The binder covers a patch of the mammalian guanine nucleotide exchange factor MSS4 where a short hydrophobic helix runs through a loop into a strand. The helix offers nonpolar side chains, the loop and strand offer backbone groups for hydrogen bonding, and acidic residues border the patch.

The target sequence: MEPCELQNELVSAEGRNRKAVLCQRCGSRVLQPGTALFSRRQLFLPSMRKKPDLVDGSNPDGDVLEEHWLVNDMFIFENVGFTKDVGNVKFLVCADCEIGPIGWHCLDDKNSFYVALERVSHE

The starting binder, a 117-residue nanobody: QLQLVESGGGLVQAGGSLRLSCTASGSANMMGWFRQGPGKEREFVAYIKFKSGSTYYADSVKGRFTISRDNAKNTLYLQMNSLKSEDTAVYYCAAKIFPGGSIRSVWGKGTRVTVSS

Structure prediction before any mutation:
């Protein structure tokens, strides 16, 4: 039911991104159209900043974001960067300008990468 | 800088076969093929992990296409059998490289495949 209710300008009938996913700051392409799945999951992402080196979470500011593009294989990414590990998590950043986090990855779930819809642009 | 050169595209009858090649100027962790048909978005076709040899295919080509590599020639192949008109596209070789732990994509210029009925 929920995937069908989210069919709109951004999400296809199959639950995929209709548009390319881009860095909001520099326009670097993160994902091609049709390559990721819409996923609803509550994930905490720290506030956006240049190259977040959040070793211990000394600044807890951030958002709990619910809407993500789920990527099931690293081969799918056009360009993406990663932070250092923060516990069992890596955050995703723009590979070009290093702003982020734009996404979230649990090290225990090797083939699941989440890109937050609110942290990226769509074209 | 890594460069990719595709070859092997052309005109082929439906039901026929064609073999694409992609020669790389250097090493990559993963290489594969995407395609873009007329008026469509670029879509994944197949890829191979060079270290393990593991292969992955889009559902639309599974059983008809075979991806392989020749490490000595630094060359990637896509054997396309039982071709259909919907396989008509520009086929792009892609490589994924990991500079500083980031994922970056390198693309070839593409080779056109036309499948006539």

Numbering is sequential along each chain and follows no antibody scheme. All structures and binding effects here are computed predictions, and none has been measured.

At the start, binder Met30, Phe34, Phe44, Tyr47 and Lys96 gather around target Phe75, while binder Ile103 and Ser105 pair backbone to backbone with target Val80 and Glu78.

## Trial 1: positions 101, 102 and 103

The binder changes are Gly101 to Asp, Ser102 to Leu and Ile103 to Leu. Gly101 and Ser102 only graze the target, while Ile103 rests against target Met74, Phe77, Val80 and Phe82. Swapped into the starting design, the changes boost predicted binding, and this variant becomes the working design.

Asp101 forms salt bridges with target Lys51 and Lys84 and a backbone hydrogen bond with Phe82. Leu102 makes only light contact, and Leu103 keeps target Met74, Phe77 and the backbone bond to Val80. Longer backbone pairing may help, but no single change can be credited.

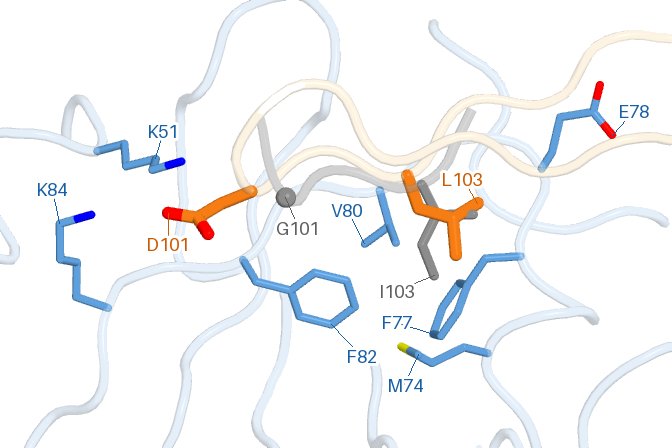
Ile103 to Leu and Gly101 to Asp, with old side chains gray, new ones orange, and target residues including Lys51, Met74, Phe82 and Lys84 blue. Throughout, dashed lines are the polar contacts of just the one model drawn; the description keeps to bonds found in a majority of the models.

## Trial 2: position 104

The change is Arg104 to His. The arginine contacts target Ala95, bonds to its backbone and forms a salt bridge with Asp96. Histidine is predicted to make the nanobody a far tighter binder, and it is carried forward.

His104 stays against target Ala95 and hydrogen-bonds to Asn79. Binder Asp101, Leu102 and Leu103 now settle onto target Phe82, Glu98 and Val80, respectively. The compact ring may let the whole loop sit closer, outweighing the lost salt bridge.

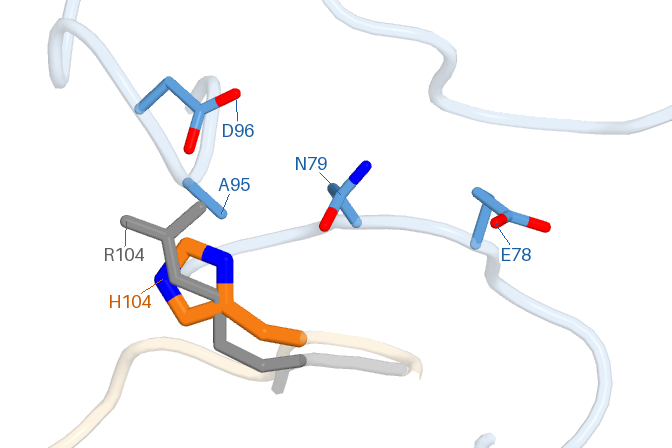
Arg104 to His, beside target Asn79, Ala95 and Asp96.

## Trial 3: position 103

Next is Leu103 to Val, where the leucine lies against target Met74, Phe77 and Val80. In the prediction, this variant falls far short of the working design and is dropped.

Val103 keeps only its packing and backbone bond with target Val80, and binder Asp101 and Leu102 lose their packing too. Valine is one carbon shorter and branches next to the backbone, so it probably cannot reach across this hydrophobic surface.

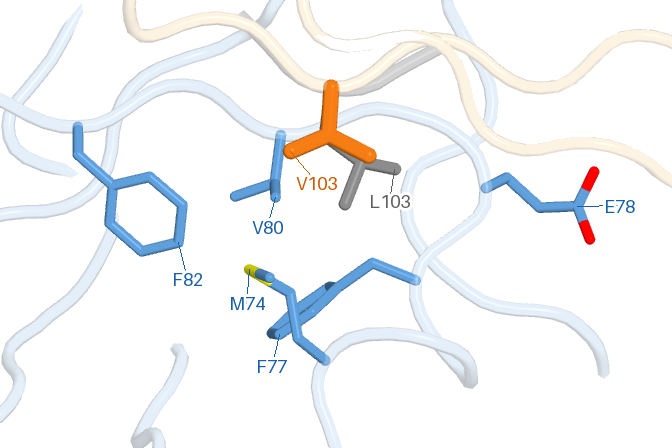
Leu103 to Val, facing target Met74, Phe77 and Val80.

## Trial 4: positions 51, 101 and 104

The binder changes are Lys51 to Ala, Asp101 to Gly and His104 to Arg. Binder Lys51 has no lasting contact, Asp101 meets target Phe82, and His104 meets target Asn79 and Ala95. Here is what the set does: it sharply lowers predicted affinity, so it is not kept.

No reliable bound arrangement emerges. Undoing trial 2 is a plausible cause, though the other changes may contribute.

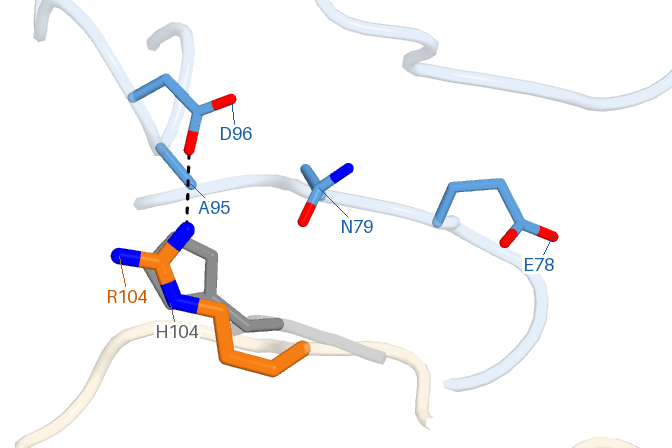
His104 to Arg, near target Asn79, Ala95 and Asp96.

## Trial 5: positions 101, 102 and 103

This trial combines Asp101 to Gly, Leu102 to Phe and Leu103 to Ile. The old residues touch, in order, target Phe82, Glu98, and the cluster of Met74, Phe77 and Val80. The variant's modelled engagement with the target fades greatly, and the working design stands.

Its placement is too uncertain for contacts to explain the loss.

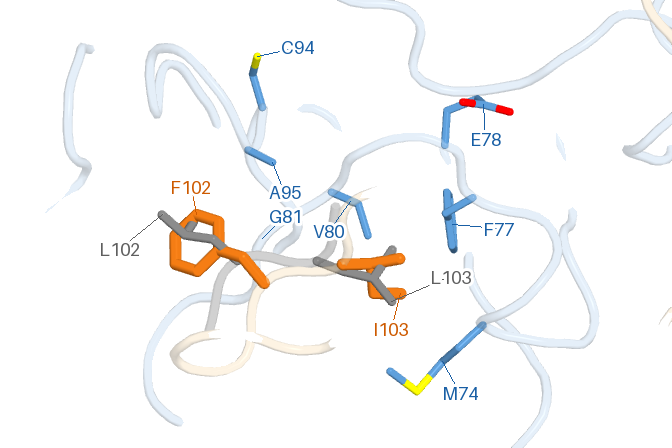
Leu103 to Ile and Leu102 to Phe, with target Met74, Phe77, Val80 and Ala95.

## Trial 6: position 100

The change is Gly100 to Arg, at a position with no persistent target contact. Swapped into the working design, it leaves predicted binding about the same, and glycine stays.

Arg100 finds no steady partner either, although binder Met30 picks up contact with target Met74. This side chain probably lies outside the interface.

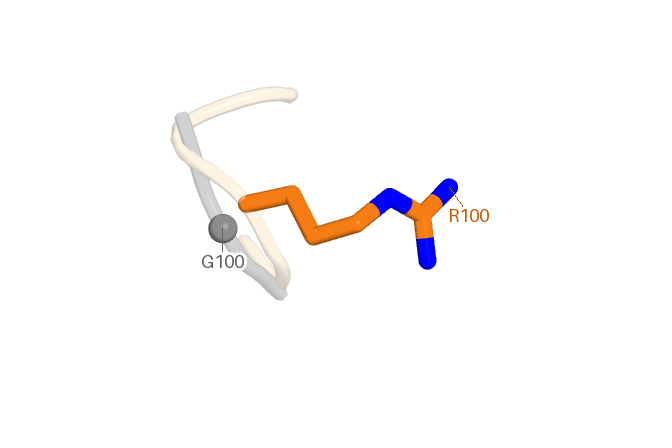
Gly100 to Arg, with no target residue near enough to draw.

## Trial 7: positions 30, 102 and 104

The changes are Met30 to Phe, Leu102 to Asn and His104 to Leu. Met30 touches target Phe75, Leu102 touches target Glu98, and His104 meets target Asn79 and Ala95. Together they are expected to make a far looser binder, and they are discarded.

The bound position is uncertain. Leucine cannot make histidine's side-chain hydrogen bond, and a rigid ring might crowd target Phe75, but neither idea is tested alone.

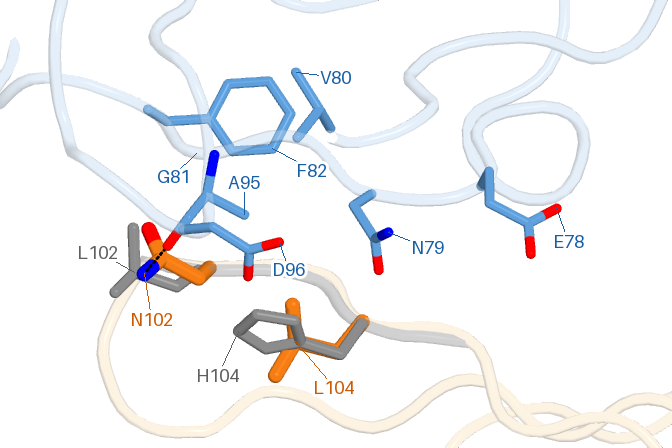
Leu102 to Asn and His104 to Leu, near target Asn79, Val80 and Ala95.

## Trial 8: positions 56, 101 and 103

Here the changes are Tyr56 to Arg, Asp101 to Ile and Leu103 to Tyr. Tyr56 brushes target Asp73, Asp101 lies on target Phe82, and Leu103 covers the hydrophobic cluster. The set is computed to underperform the working design by a wide margin and is dropped.

Arg56 gains a salt bridge to target Asp73 and a bond to the Asn72 backbone. Tyr103 keeps the cluster and bonds to the backbone of target Met74 and Phe75. Ile101 retains the backbone bond to target Phe82 but loses the packing. These contacts do not readily explain the result: added hydrogen bonds need not improve a design.

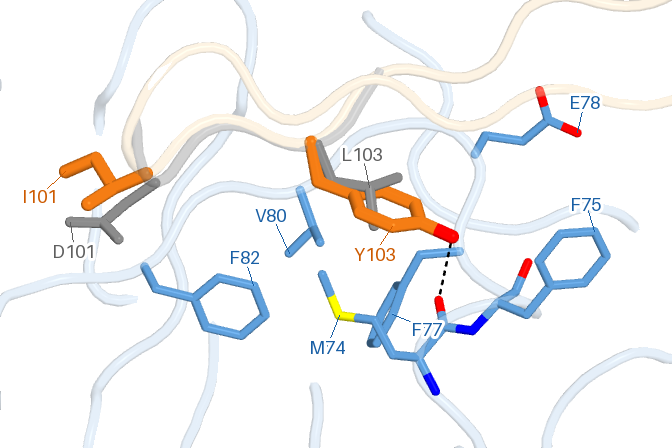
Leu103 to Tyr and Asp101 to Ile, with target Met74, Phe75, Val80 and Phe82.

## Trial 9: positions 47, 96 and 101

The changes are Tyr47 to Trp, Lys96 to Arg and Asp101 to Pro. Tyr47 hydrogen-bonds to target Asp73, Lys96 to the backbone of target Phe75 and Phe77, and Asp101 to that of target Phe82. The effect is a steep fall in predicted affinity, so none is kept.

Arg96 and Pro101 preserve their bonds, but Trp47 loses target Asp73, and binder Phe34 and Phe44 leave target Phe75. New contacts, including a salt bridge from binder Lys49 to target Asp73, apparently do not compensate. The larger side chains may distort the pocket around Phe75.

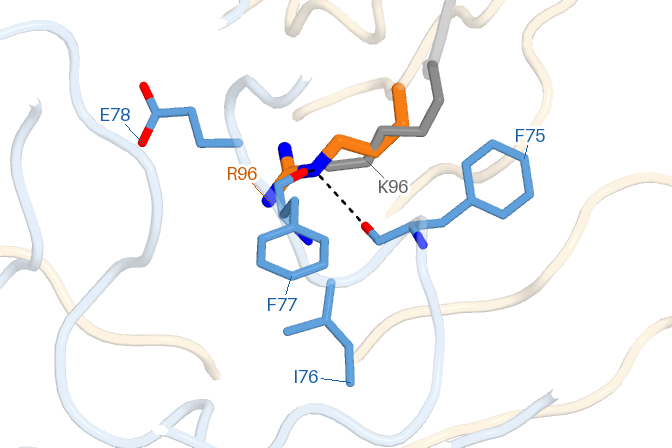
Lys96 to Arg, beside target Phe75, Phe77 and Glu78.

## Trial 10: positions 29, 50 and 98

The changes are Asn29 to Asp, Phe50 to Val and Phe98 to Ile. Only Phe98 has steady contacts, with target Met74 and Phe82. The variant's predicted engagement intensifies, and it becomes the working design.

Ile98 touches only target Met74, while Asp29 and Val50 have no lasting partners. The contacts leave this gain unexplained. In the new working design, His104 still rests on target Ala95 but no longer shows its bond to Asn79.

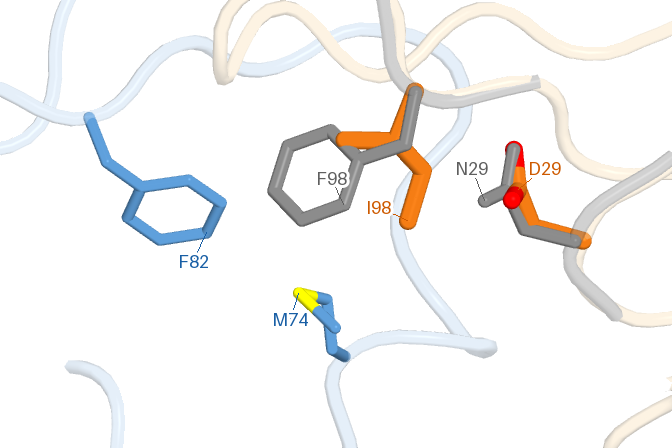
Phe98 to Ile and Asn29 to Asp, with target Met74 and Phe82.

## Trial 11: positions 101, 103 and 104

The changes are Asp101 to Gly, Leu103 to Ile and His104 to Arg. The old residues meet target Phe82, the hydrophobic cluster and Ala95, respectively. Swapped into the working design, the set severely impairs predicted binding and is dropped.

Gly101 loses the backbone bond, Ile103 trades target Phe77 for Phe82, and binder Leu102 comes off target Glu98. Arg104 regains its bonds to target Ala95 and Asp96. With these starting residues restored, the loop probably seats less well.

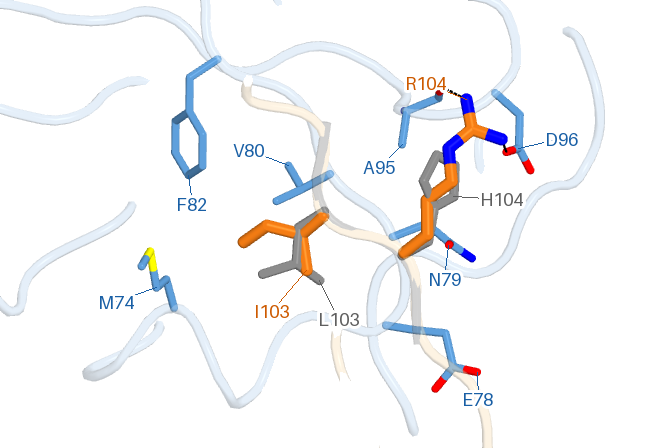
Leu103 to Ile and His104 to Arg, with target Met74, Val80, Phe82 and Asp96.

## Trial 12: positions 31, 104 and 105

This trial combines Met31 to Phe, His104 to Ser and Ser105 to Asp. Met31 grazes target Phe75, His104 touches target Ala95, and Ser105 hydrogen-bonds to the backbone of target Phe77 and Glu78. The modelled result is a much looser binder, which is set aside.

No dependable complex is predicted. Aspartate may be repelled by target Glu78, and it lacks serine's hydrogen-bond donor, but its effect is not isolated.

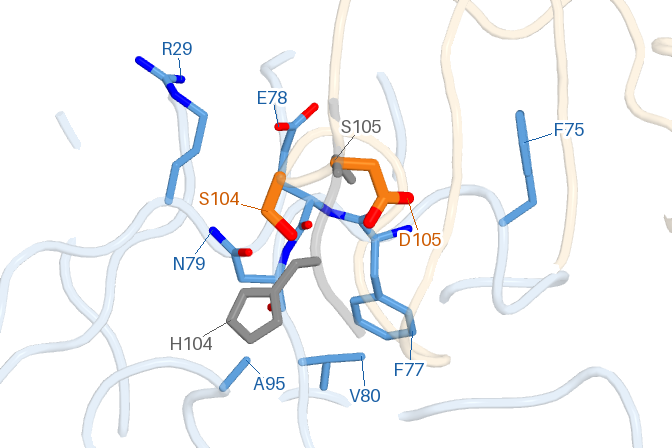
Ser105 to Asp and His104 to Ser, overlaid on the working design's pose near target Phe77, Glu78 and Ala95.

## Trial 13: positions 56, 96 and 105

The changes are Tyr56 to Phe, Lys96 to Val and Ser105 to Asp. Tyr56 lightly touches target Asp73, while Lys96 and Ser105 between them bond to the target backbone at Phe75, Phe77 and Glu78. This set is predicted to trail the working design badly and is not kept.

Again the placement is unresolved. Removing two side-chain donors from the same stretch of target backbone is a plausible cause.

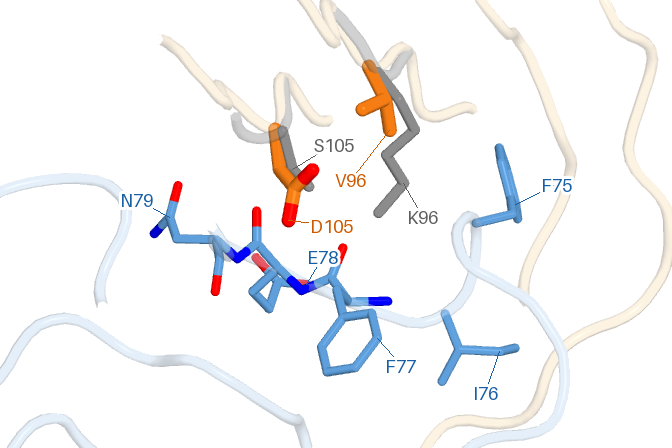
Ser105 to Asp and Lys96 to Val, overlaid on the working design's pose near target Phe75, Phe77 and Glu78.

## Trial 14: positions 101, 102 and 104

The changes are Asp101 to Gly, Leu102 to Met and His104 to Arg. Asp101 pairs with target Phe82, Leu102 touches target Ala95 and Glu98, and His104 shares Ala95. Their effect is to lower computed affinity, so the working design stays.

Gly101 keeps the backbone bond, Met102 adds target Gly81 and Val93, and Arg104 again bridges to target Asp96. The loss is milder than in trial 11, which shares two of these changes, suggesting that keeping Leu103 or adding Met102 cushions it.

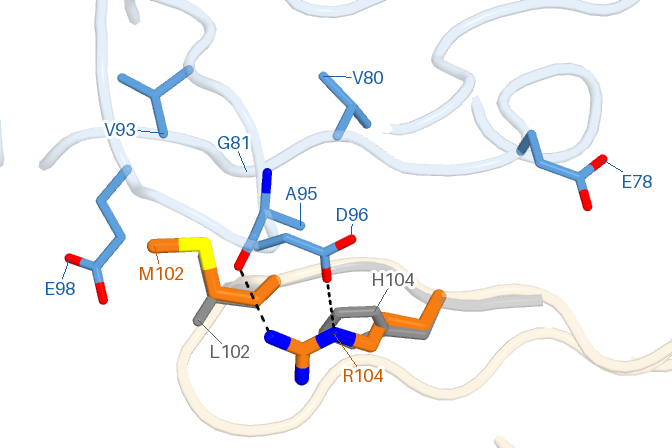
Leu102 to Met and His104 to Arg, with target Val93, Ala95, Asp96 and Glu98.

## Trial 15: positions 96, 101 and 103

The changes are Lys96 to Ile, Asp101 to Met and Leu103 to Lys. Lys96 and Asp101 bond to the target backbone, and Leu103 covers the hydrophobic cluster. Engagement with the target is expected to fade sharply, and the variant is discarded.

There is no trustworthy pose to inspect. Losing a donor at 96 and placing a charge against nonpolar residues at 103 could both be costly.

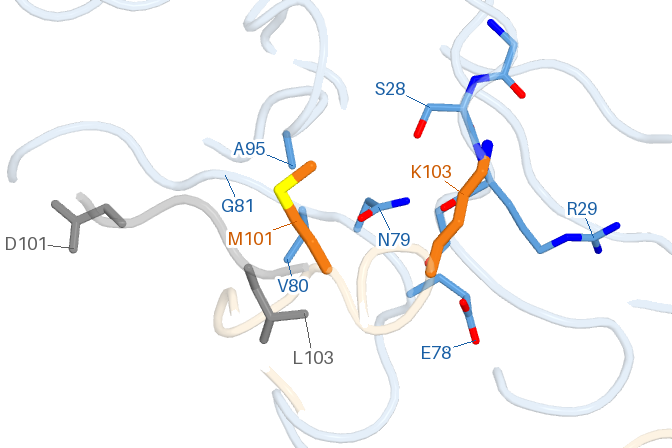
Leu103 to Lys and Asp101 to Met, overlaid on the working design's pose near target Arg29, Asn79 and Val80.

## Trial 16: position 47

The change is Tyr47 to Phe. The tyrosine lies against target Asp73 and Phe75 and hydrogen-bonds to Asp73. Swapped into the working design, phenylalanine greatly impairs predicted binding, so tyrosine stays.

Phe47 keeps the packing and adds target Ile76, but the hydrogen bond disappears. Binder Phe34 and Phe44 leave target Phe75, and binder Glu41 leaves target Gly34. New polar contacts form from binder Lys49 and Tyr56 to target Asp73, and from binder Asp59 to target Arg16. The resemblance to trial 9 suggests that the hydroxyl positions the binder so that its aromatic pocket closes around Phe75.

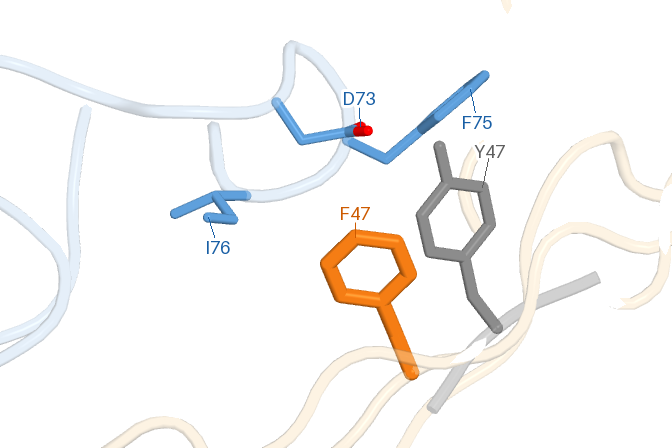
Tyr47 to Phe, beside target Asp73, Phe75 and Ile76.

## Trial 17: positions 30, 104 and 105

The changes are Met30 to Leu, His104 to Tyr and Ser105 to His. The old residues meet target Phe75, Ala95, and the backbone of Phe77 and Glu78, respectively. The set is predicted to make a far looser binder and is dropped.

The variant cannot be placed with confidence. Larger rings at 104 and 105 may crowd a segment that runs close to the target backbone.

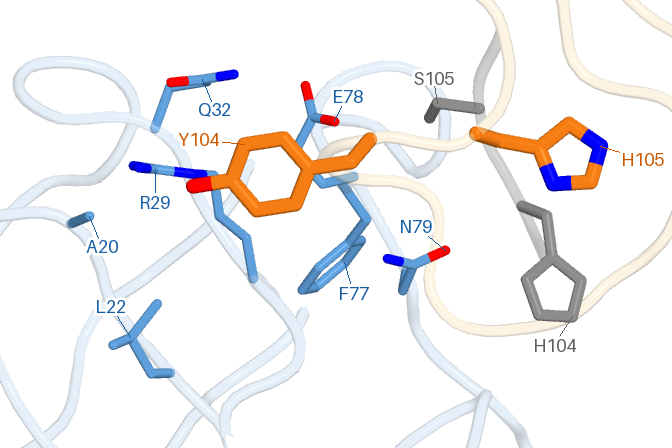
His104 to Tyr and Ser105 to His, overlaid on the working design's pose near target Phe77, Glu78 and Asn79.

## What the target wants

The best design is the one from trial 10, predicted to bind far better than the start. It carries Asn29 to Asp, Phe50 to Val, Phe98 to Ile, Gly101 to Asp, Ser102 to Leu, Ile103 to Leu and Arg104 to His.

Its sequence: QLQLVESGGGLVQAGGSLRLSCTASGSADMMGWFRQGPGKEREFVAYIKVKSGSTYYADSVKGRFTISRDNAKNTLYLQMNSLKSEDTAVYYCAAKIIPGDLLHSVWGKGTRVTVSS

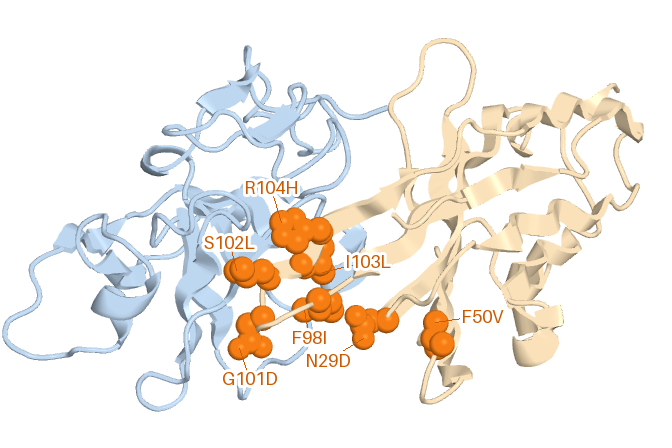
The final complex, with the target pale blue, the binder pale orange, and side chains that differ from the start as orange spheres.

The predictions favor a pocket around target Phe75, built from binder Met30, Phe34, Phe44, Tyr47 and Lys96, with the Tyr47 hydroxyl reaching target Asp73. They also favor a loop whose positions 101, 103 and 105 pair with the backbone of target Phe82, Val80 and Glu78.

Single changes support tyrosine over phenylalanine at 47, leucine over valine at 103 to span the hydrophobic cluster, and compact histidine over arginine at 104. Support for Asp101, nonpolar Leu102 and the hydrogen-bond donors Lys96 and Ser105 is less direct, because they change only in combinations.

The predictions disfavor removing the hydroxyl at 47, shortening 103 and, more tentatively, putting nonpolar residues at 96 or charge or bulk at 105. On this surface, they favor preserving close packing and backbone pairing over trading either for another salt bridge.